# Reading a nanobody interface on a cold shock domain, one substitution at a time

A phenylalanine sits at the heart of this site, its flat ring flanked by more aromatic side chains and ringed by charged ones. The target is a cold shock domain-containing protein from Actinomycetes, and the binder is a nanobody. Cold shock domains are well known for using surface aromatics to bind single-stranded nucleic acids.

Target sequence: MPARGGEGVVARYDADRGFGFITPDAGGDDLFLHVSVIVGSESLEKGDRVRYKVRQSDRGPQADRVERL

Starting nanobody sequence: EVQLVESGGGLVQPGGSLRLSCAASGRTSGILVTGWFRQAPGKGRELVASINLDLGRTYYPDSVEGRFTISRDNAKRMVYLQMNSLRAEDTAVYYCAALEVTRSGDYYIYWGQGTQVTVSS

Modelled complex:
């Protein structure tokens, strides 16, 4: 299946542990993000608007190339 | 139920190297991320390396970038931390951690018991 992208809002981000979740604008379950997929060097905070790609994996979808808007 | 056991800590001179190992056992199929944290006396735990097991991507904070390397062997359920160019400020207990994420977006973090790394002349 092709990867899809979207926009959403960071629902949670644990900067000390390096992961978080995005609530997609399009709805559905929150999307996991790992700190390694954040574009640039800036950290994220709850409430940030982001653009992202979706990577499918055996354990479900994850965010990729997460960019703060 | 995931158990993590670290090994490879010890005493090393400044500029030296150590390789830490983390052996995982139990129900590891739900683990998305493995990482290394460290804690010096009187300080909080600090993330020093993290790897997304599905994507293969890694993260390092500036304090260790270029000196530490995380790697994995999924078949052996092992994660490693290669620490080069060690400095006195790297002295800490190093913990392996594993992140399980559920479908609802909840998560659990499993911790090992830690291994001491001491960098001293």
């Amino acid at each position: 299946m092709p990867a899809r992208g979207g926009e959403g809002v960071v629902a949670r981000y644990d900067a000390d542990r390096g992961f978080g979740f995005i609530t997609p604008d399009a709805g559905g379950d929150d999307l996991f993000l790992h700190v390694s997929v954040i574009v640039g060097s800036e950290s994220l905070e709850k409430g940030d608007r982001v653009r992202y790609k979706v990577r499918q994996s055996d354990r479900g979808p994850q965010a990729d190339r997460v960019e703060r808007l | 139920e995931v158990q993590l056991v670290e090994s490879g800590g010890g005493l090393v001179q400044p500029g030296g190297s150590l390789r830490l190992s983390c052996a995982a056992s139990g129900r590891t199929s739900g683990i998305l991320v493995t990482g290394w944290f460290r804690q010096a006396p009187g300080k909080g735990r600090e993330l020093v390396a993290s790897i997304n097991l599905d994507l293969g991507r890694t993260y390092y904070p500036d304090s260790v970038e270029g000196r530490f390397t995380i790697s994995r062997d999924n078949a052996k359920r092992m994660v490693y931390l290669q620490m080069n160019s060690l400095r006195a400020e790297d002295t800490a207990v190093y913990y392996c951690a594993a992140l399980e994420v559920t479908r609802s977006g909840d998560y659990y973090i499993y911790w090992g018991q830690g291994t001491q790394v001491t960098v001293s002349s």

Every structure and every verdict here is computed: models generated the complexes, and predicted binding was scored from them, with nothing measured. Numbering runs sequentially along each chain.

The central ring is the target's Phe32. Beside it lie Phe19, Phe21 and His34, with Arg12 and Arg17 at one side and Arg55, Arg59, Gln62 and Asp64 at another. In the starting model, the nanobody's Leu32, Val33, Leu99 and Val101 pack against the aromatic patch, Ser50 hydrogen-bonds to His34, and Asp54 forms a salt bridge with Arg59. Each mutant below is compared with the parent, meaning the best design so far. Try to answer each question before reading on.

1. Is the double mutant L32E, I109F an upgrade? The first substitution is in CDR1, the second in CDR3. No, a large downgrade by prediction, so the parent stays. Leu32 packs on the target's Phe32 and Arg59. Glu32 still touches both and adds a hydrogen bond to Gln62, while Phe109 keeps Ile109's contact with Arg17 but loses the one with Phe19. A plausible reason is that a charged side chain is a poor partner for the Phe32 ring, even with Arg59 nearby. The two substitutions came together, so the blame can't be divided.

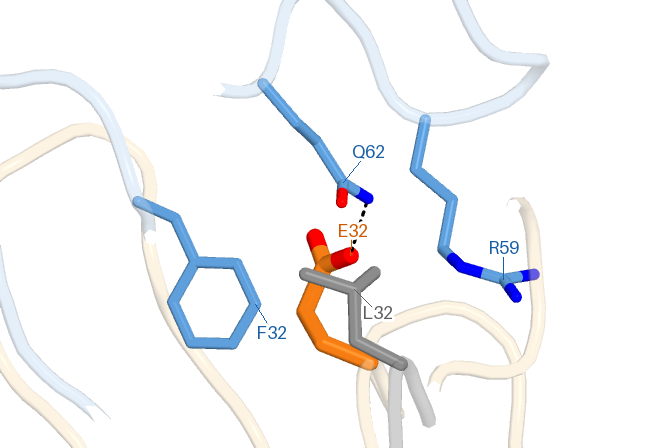
Close-up of L32E, with the old side chain gray, the new one orange and the target's Phe32, Arg59 and Gln62 blue. Here and below, any dashes link polar atoms that lie close in one sampled model; the text counts only contacts that most of the models share.

2. We need a binder at least as good as the parent. Does the mutant with L55Q in CDR2 and G105A in CDR3 clear that bar? Yes, it is predicted to match it, though not to beat it, and the parent is kept. Leu55 packs on the target's Arg55 and Gln62; Gln55 keeps only Arg55. At 105, the backbone hydrogen bond to Arg12 survives, and the new methyl group reaches Phe21. Perhaps the small contact gained offsets the small one lost.

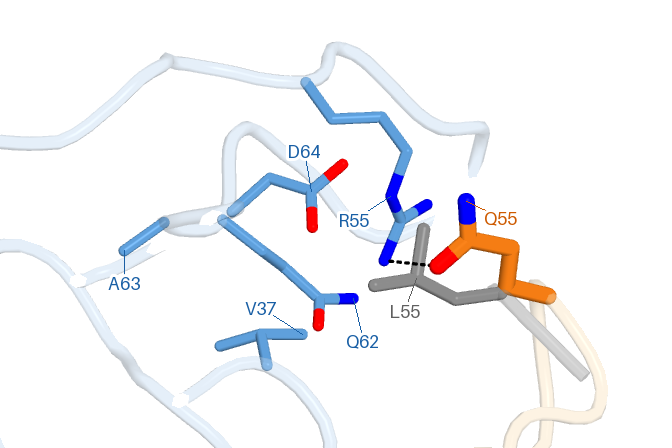
Close-up of L55Q, with the old side chain gray, the new one orange and the target's Val37, Arg55, Gln62, Ala63 and Asp64 blue.

3. With respect to the target, does the mutant carrying L32I in CDR1 and Y59W in CDR2 bind more tightly than the parent? Yes, it is predicted to bind more tightly, by a plain margin, and it becomes the new parent. Ile32 keeps Leu32's packing on the target's Phe32 and Arg59 and adds Gln62. Trp59 keeps Tyr59's contact with Val35 and extends to Ser36. The framework residue Leu47 also now packs on Arg17. Broader nonpolar and aromatic contact probably helps, but this mutant alone can't say which substitution matters more.

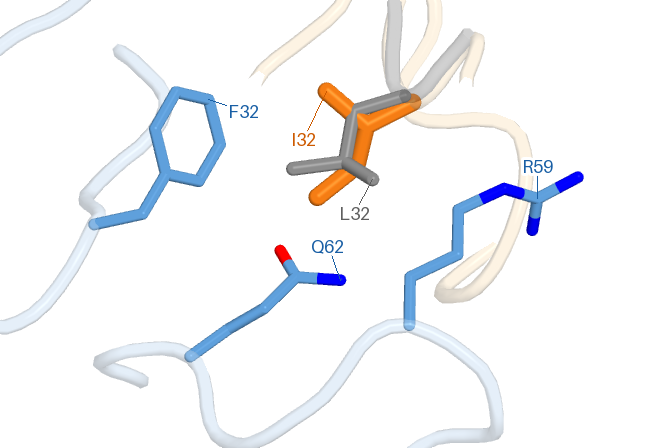
Close-up of L32I, with the old side chain gray, the new one orange and the target's Phe32, Arg59 and Gln62 blue.

4. Hey, I32V in CDR1 with S50I in CDR2: good idea or bad idea for binding? Bad idea; predicted binding drops a long way, and the parent stands. In the parent, Ile32 packs on the target's Phe32, Arg59 and Gln62, while Ser50 hydrogen-bonds to His34. For the mutant, the model can't settle on a reliable placement, so there are no new contacts to compare. One likely factor is that isoleucine has no polar group with which to replace serine's hydrogen bond, though the shortened side chain at 32 may contribute too.

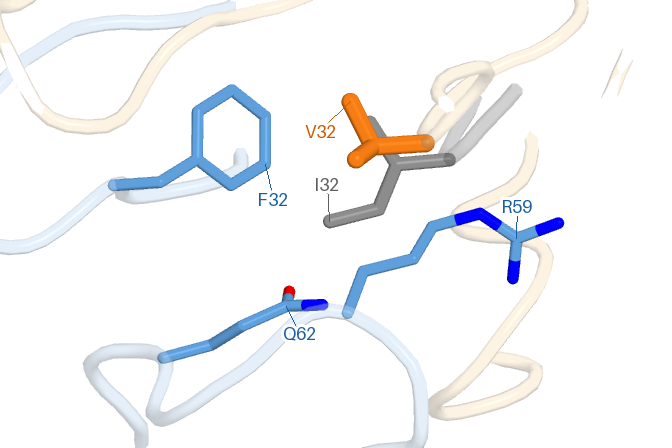
Close-up of I32V, with the old side chain gray, the new one orange and the target's Phe32, Arg59 and Gln62 blue.

5. Classify the effect of W59Y, in CDR2, plus G105A, in CDR3, on interface affinity: enhancing, neutral or detrimental? Neutral, by prediction, so the parent is unchanged. Tyr59 gives up Trp59's contact with the target's Ser36 but keeps Val35. Ala105 again holds the backbone hydrogen bond to Arg12 and packs on Phe21. Both rings are large and aromatic, which may be why they trade places so easily. It also leaves open how much tryptophan contributed to the earlier gain.

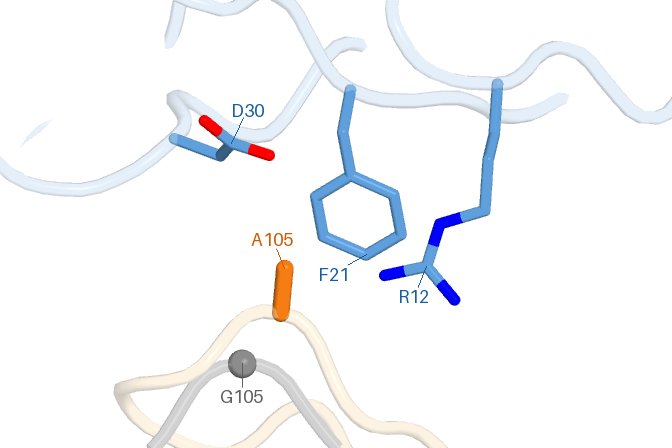
Close-up of G105A, with the old side chain gray, the new one orange and the target's Arg12, Phe21 and Asp30 blue.

6. Is a mutant with G30L in CDR1 and I109L in CDR3 an upgrade? No, more of a sidegrade in the predictions, and the parent is retained. Residue 30 is only at the fringe of the target's Arg59, and leucine there makes no more of it than glycine did. Leu109 packs on Arg17 just as Ile109 does, which is unsurprising for two nonpolar side chains of the same size. Elsewhere, the binder's Arg57 gains a hydrogen bond to the backbone of Ser36 and Tyr107 packs on Arg12, yet the overall prediction barely moves.

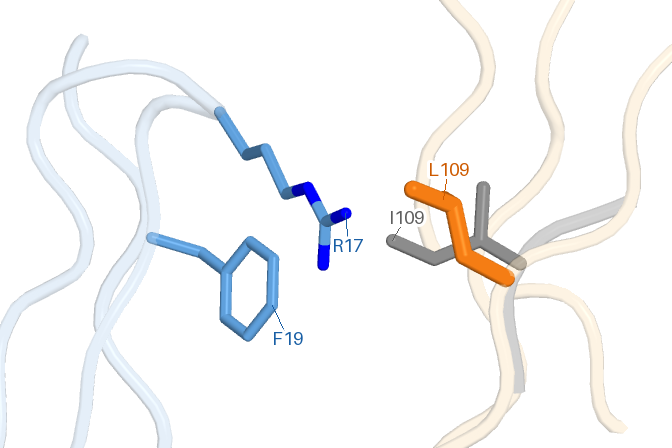
Close-up of I109L, with the old side chain gray, the new one orange and the target's Arg17 and Phe19 blue.

7. Suppose the parent sets the minimum standard. Does the mutant with S29D in CDR1 and T58E in CDR2 reach it? Yes, it is predicted to draw level, and the parent remains in place. Residue 29 reaches the target's Arg59 through its own backbone, and that hydrogen bond is present with either side chain. Residue 58 makes only marginal contact with Ser36 before and after. The likely lesson is that a side chain matters less where the backbone makes the contact; the added negative charge near Arg59 brings no clear benefit.

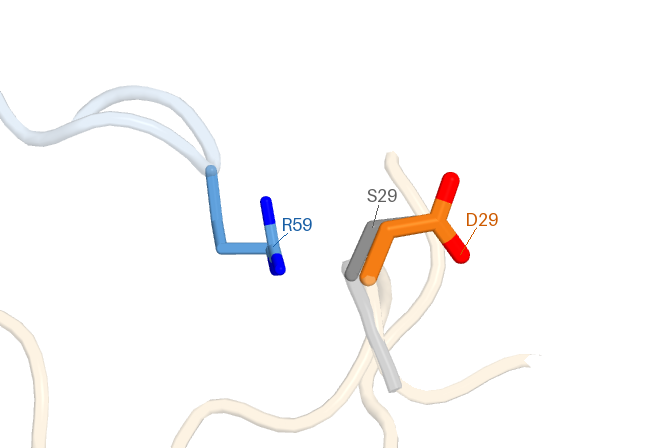
Close-up of S29D, with the old side chain gray, the new one orange and the target's Arg59 blue.

8. Does the triple mutant D54Q, L55E, L99M, with two changes in CDR2 and one in CDR3, bind the target more tightly than the parent? No; predicted binding is far weaker, and the parent stays. In the parent, Asp54 hydrogen-bonds to the target's Ser57 and forms a salt bridge with Arg59, Leu55 packs on Arg55 and Gln62, and Leu99 packs on Phe19 and Phe32. The mutant has no trustworthy modelled placement, so its contacts can't be read. Neutral glutamine can't replace aspartate's salt bridge, which may be part of the trouble, but three changes are entangled here.

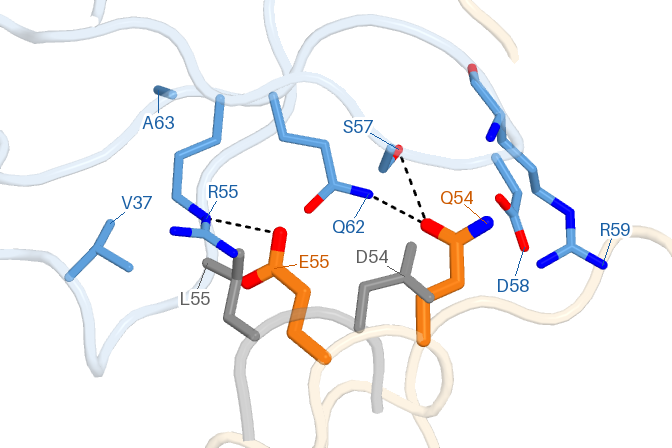
Close-up of D54Q and L55E, with the old side chains gray, the new ones orange and the target's Val37, Arg55, Ser57, Asp58, Arg59, Gln62 and Ala63 blue.

9. I51M in CDR2, with L99T and Y107Q in CDR3: a good or bad idea for binding? Bad; predicted affinity falls sharply, and the parent is kept. Leu99 packs on both Phe19 and Phe32 of the target, but Thr99 reaches only Phe19. Gln107 still packs on Phe19 as Tyr107 did, and residue 51 stays at the edge of His34. The clearest loss is at 99, where a smaller, more polar side chain probably fills the aromatic patch less well. That is an inference, since the other substitutions aren't isolated.

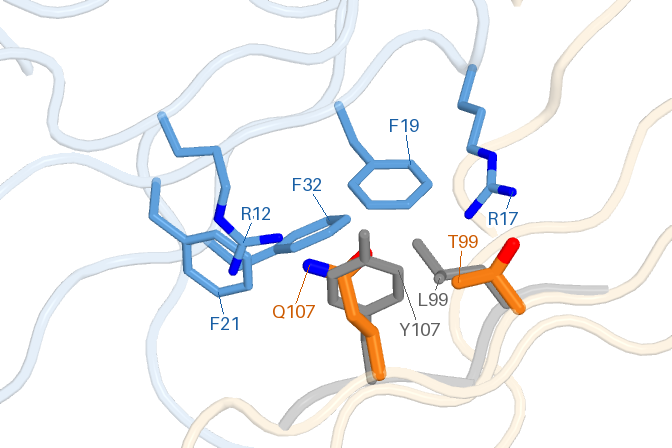
Close-up of Y107Q and L99T, with the old side chains gray, the new ones orange and the target's Arg12, Arg17, Phe19, Phe21 and Phe32 blue.

10. Classify the effect of G30D, in CDR1, and L99S, in CDR3, on interface affinity: enhancing, neutral or detrimental? Detrimental, and heavily so in the predictions; the parent holds. Ser99 keeps Leu99's contact with the target's Phe19 but loses Phe32, the same loss seen with threonine. Asp30 touches Arg59 no more than glycine did. Away from the changed residues, Ile32 loses Gln62 and Arg57 loses its salt bridge with Asp64. A small polar side chain at 99 again looks like a poor match for aromatic rings, though the pairing with G30D leaves some doubt.

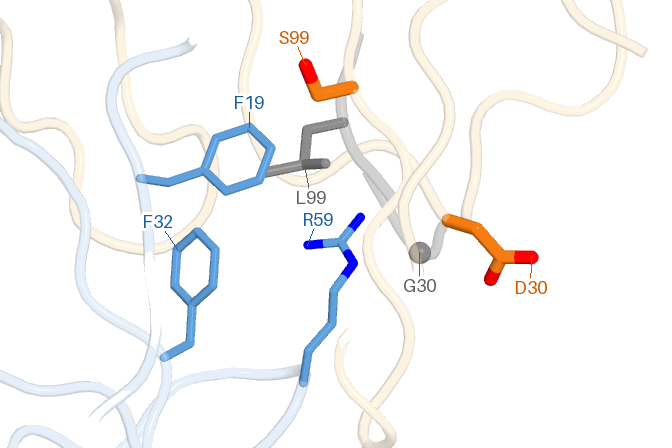
Close-up of L99S and G30D, with the old side chains gray, the new ones orange and the target's Phe19, Phe32 and Arg59 blue.

11. Is the mutant with G30N in CDR1 and R57K in CDR2 an upgrade? Yes, a plain upgrade by prediction, and it becomes the new parent. Arg57 forms a salt bridge with the target's Asp64 and packs on Val37, but it also sits near the like-charged Arg55. Lys57 keeps the salt bridge, while the Val37 packing and the close approach to Arg55 disappear. Easing that repulsion may be what helps. Asn30 is still only marginally in contact with Arg59, but its share of the gain is untested.

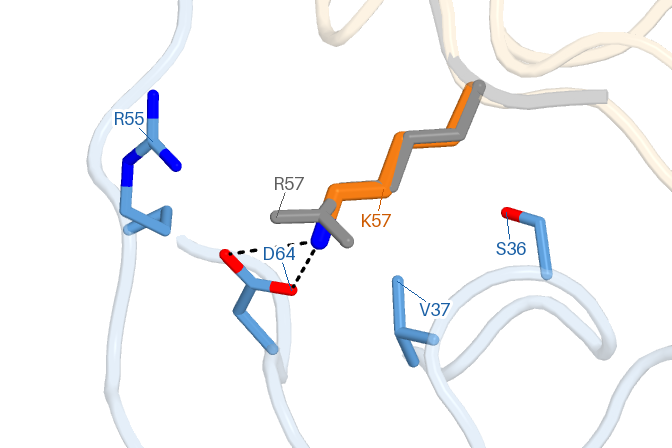
Close-up of R57K, with the old side chain gray, the new one orange and the target's Ser36, Val37, Arg55 and Asp64 blue.

12. The bar is now higher. Does V33I in CDR1, with G105S and Y107D in CDR3, clear it? It matches the parent in the predictions without surpassing it, so the parent stays. Ile33 keeps Val33's packing on the target's Phe32 and His34 and adds Phe19. Ser105 hydrogen-bonds to Arg12 through its side chain rather than its backbone, and Asp107 adds a salt bridge to Arg12 while still packing on Phe19. Against this, Ile32 loses Gln62 and the framework's Phe37 loses Arg17. Gains and losses may simply cancel.

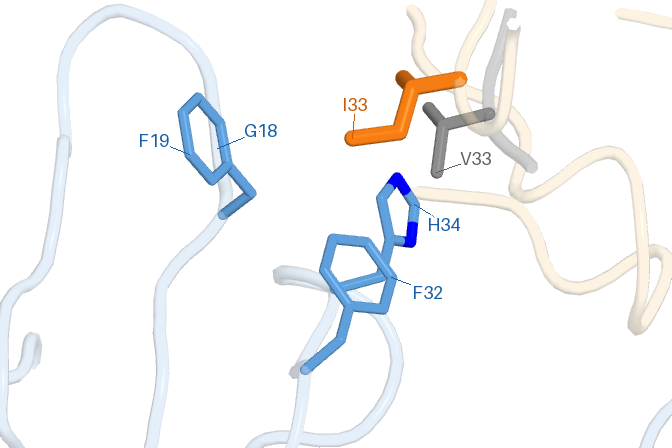
Close-up of V33I, with the old side chain gray, the new one orange and the target's Gly18, Phe19, Phe32 and His34 blue.

13. With respect to the target, does the CDR1 mutant T28S, I31T bind more tightly than the parent? No, predicted binding is essentially unchanged, and the parent carries on. Residue 31 holds the target's Arg59 by a backbone hydrogen bond, which persists with threonine. Residue 28 lies at the margin of Arg59 with either side chain. Since the main contact comes from the backbone, swapping these side chains probably has little to disturb.

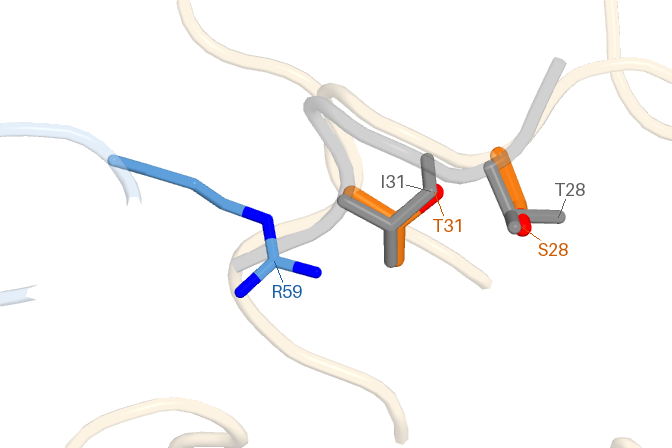
Close-up of I31T and T28S, with the old side chains gray, the new ones orange and the target's Arg59 blue.

14. Hey, S50G in CDR2 plus I109K in CDR3: good or bad for binding? Bad idea; predicted binding drops steeply, and the parent is unchanged. Ser50's hydrogen bond to the target's His34 and Ile109's packing on Arg17 are the parent contacts at stake. The model again finds no dependable arrangement for the mutant. Lysine would bring positive charge towards Arg17, a likely source of repulsion, but glycine also removes serine's side chain, so either change could be responsible.

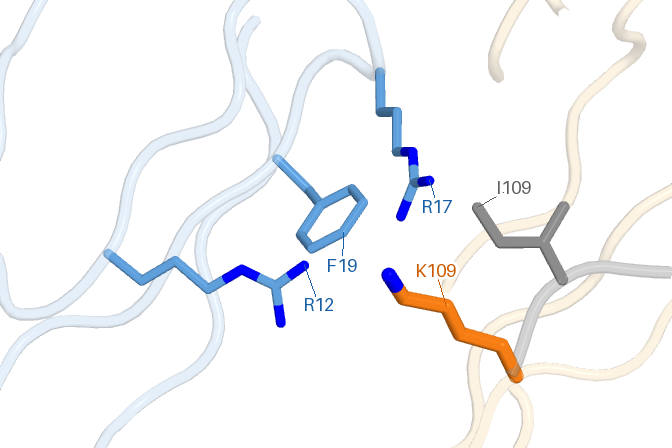
Close-up of I109K, with the old side chain gray, the new one orange and the target's Arg12, Arg17 and Phe19 blue.

15. How would you classify S50G, in CDR2, with Y107W, in CDR3: enhancing, neutral or detrimental? Detrimental, by a large predicted margin, so the parent remains. This time the contacts can be read. Gly50 loses the hydrogen bond to the target's His34 and is left at its edge, while Trp107 packs on Phe19 as Tyr107 did. Asn52 also loses His34, and Leu47 loses Arg17. Glycine has no side chain to offer His34, which probably matters, though tryptophan's effect isn't separated.

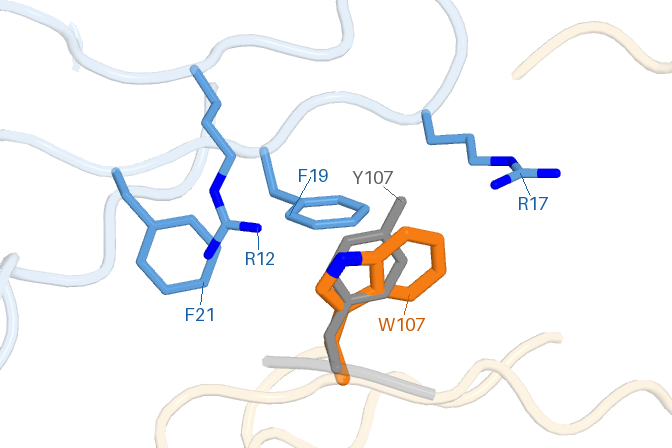
Close-up of Y107W, with the old side chain gray, the new one orange and the target's Arg12, Arg17, Phe19 and Phe21 blue.

16. Is V33Q in CDR1, L55F in CDR2 and I109F in CDR3 an upgrade? Yes, a plain one in the predictions, and this mutant becomes the parent. Gln33 gives up Val33's packing on the target's Phe32 but keeps His34 and hydrogen-bonds to the backbone of Arg17. Phe55 covers Arg55, Gln56, Ser57 and Gln62, where Leu55 touched only the first and last. Phe109 still packs on Arg17. Phenylalanine's larger surface at 55 is a likely contributor, but the three substitutions share the credit.

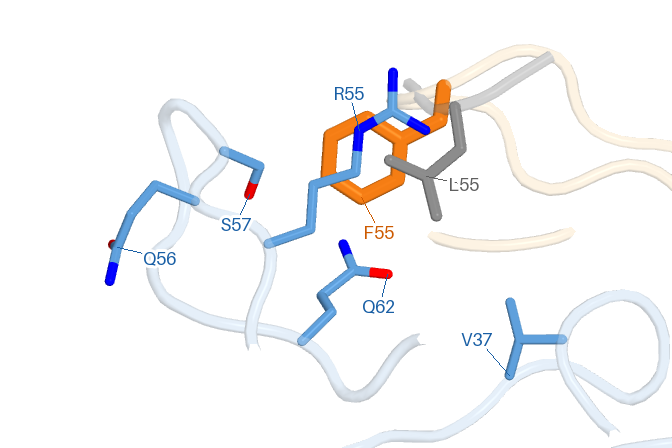
Close-up of L55F, with the old side chain gray, the new one orange and the target's Val37, Arg55, Gln56, Ser57 and Gln62 blue.

17. Does the mutant T58S, Y107V, F109H, with one change in CDR2 and two in CDR3, at least equal the parent? Yes, it is predicted to equal it, but no more, so the parent is kept. Val107 loses Tyr107's hydrogen bond to the target's Arg12 but still packs on Phe19 and Phe21. His109 keeps Phe109's packing on Arg17 and adds a hydrogen bond there, plus contact with Phe19. What one position loses, the other may repay. Residue 58 stays marginal to Ser36.

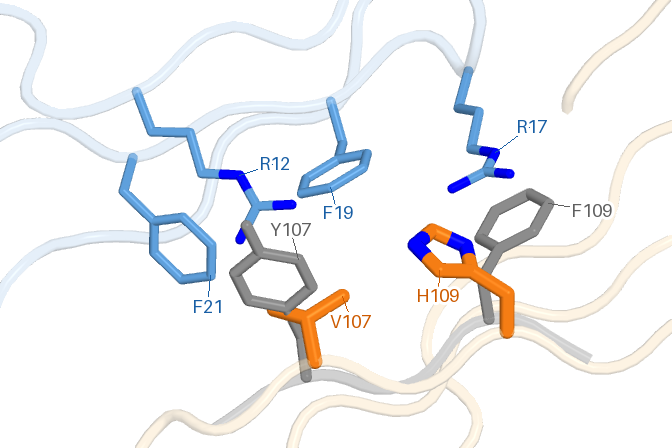
Close-up of Y107V and F109H, with the old side chains gray, the new ones orange and the target's Arg12, Arg17, Phe19 and Phe21 blue.

The best design overall is therefore the mutant that joined V33Q, L55F and I109F to the earlier L32I, Y59W, G30N and R57K. It is predicted to bind far better than the starting nanobody.

Final nanobody sequence: EVQLVESGGGLVQPGGSLRLSCAASGRTSNIIQTGWFRQAPGKGRELVASINLDFGKTWYPDSVEGRFTISRDNAKRMVYLQMNSLRAEDTAVYYCAALEVTRSGDYYFYWGQGTQVTVSS

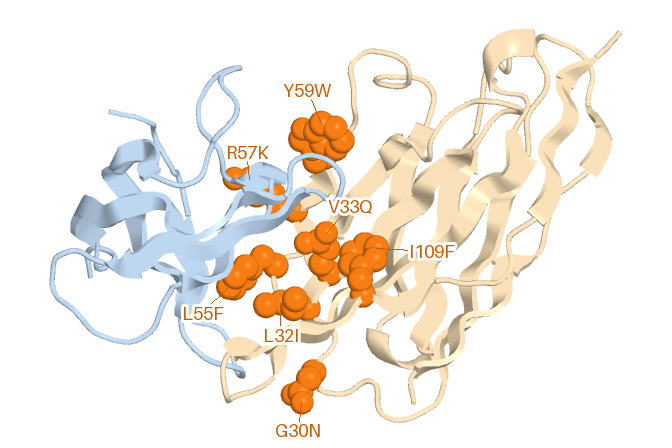
The whole final complex, with the target pale blue, the binder pale orange and the side chains that differ from the start shown as orange spheres.

What does this target want from a binder? The predictions favor a nonpolar core facing the aromatic patch. Leucine at 99 spans Phe19 and Phe32, and every mutant that replaced it scored far worse, always alongside other changes. Isoleucine at 32 suits Phe32 and Arg59; avoid glutamate there. Serine at 50 deserves protection for its hydrogen bond to His34, since all three mutants lacking it fell far behind, again in company.

Around that core, charge and breadth count. Keep aspartate at 54 to pair with Arg59, and a positive residue at 57 to pair with Asp64, with lysine the favored choice. A broad aromatic at 55 is promising near Arg55 and Gln62, and a large aromatic at 59 fits Val35, with tyrosine and tryptophan hard to separate. Position 33 accepts valine, isoleucine or glutamine. Position 109 takes nonpolar residues or histidine against Arg17, but lysine is a risk.

Other positions give more freedom. Residues 29 and 31 hold Arg59 through their backbones, so their side chains can vary, and 58 and 105 tolerated every change tried. Position 107 is also fairly forgiving, though its glutamine and tryptophan versions appeared only in mutants that fared badly.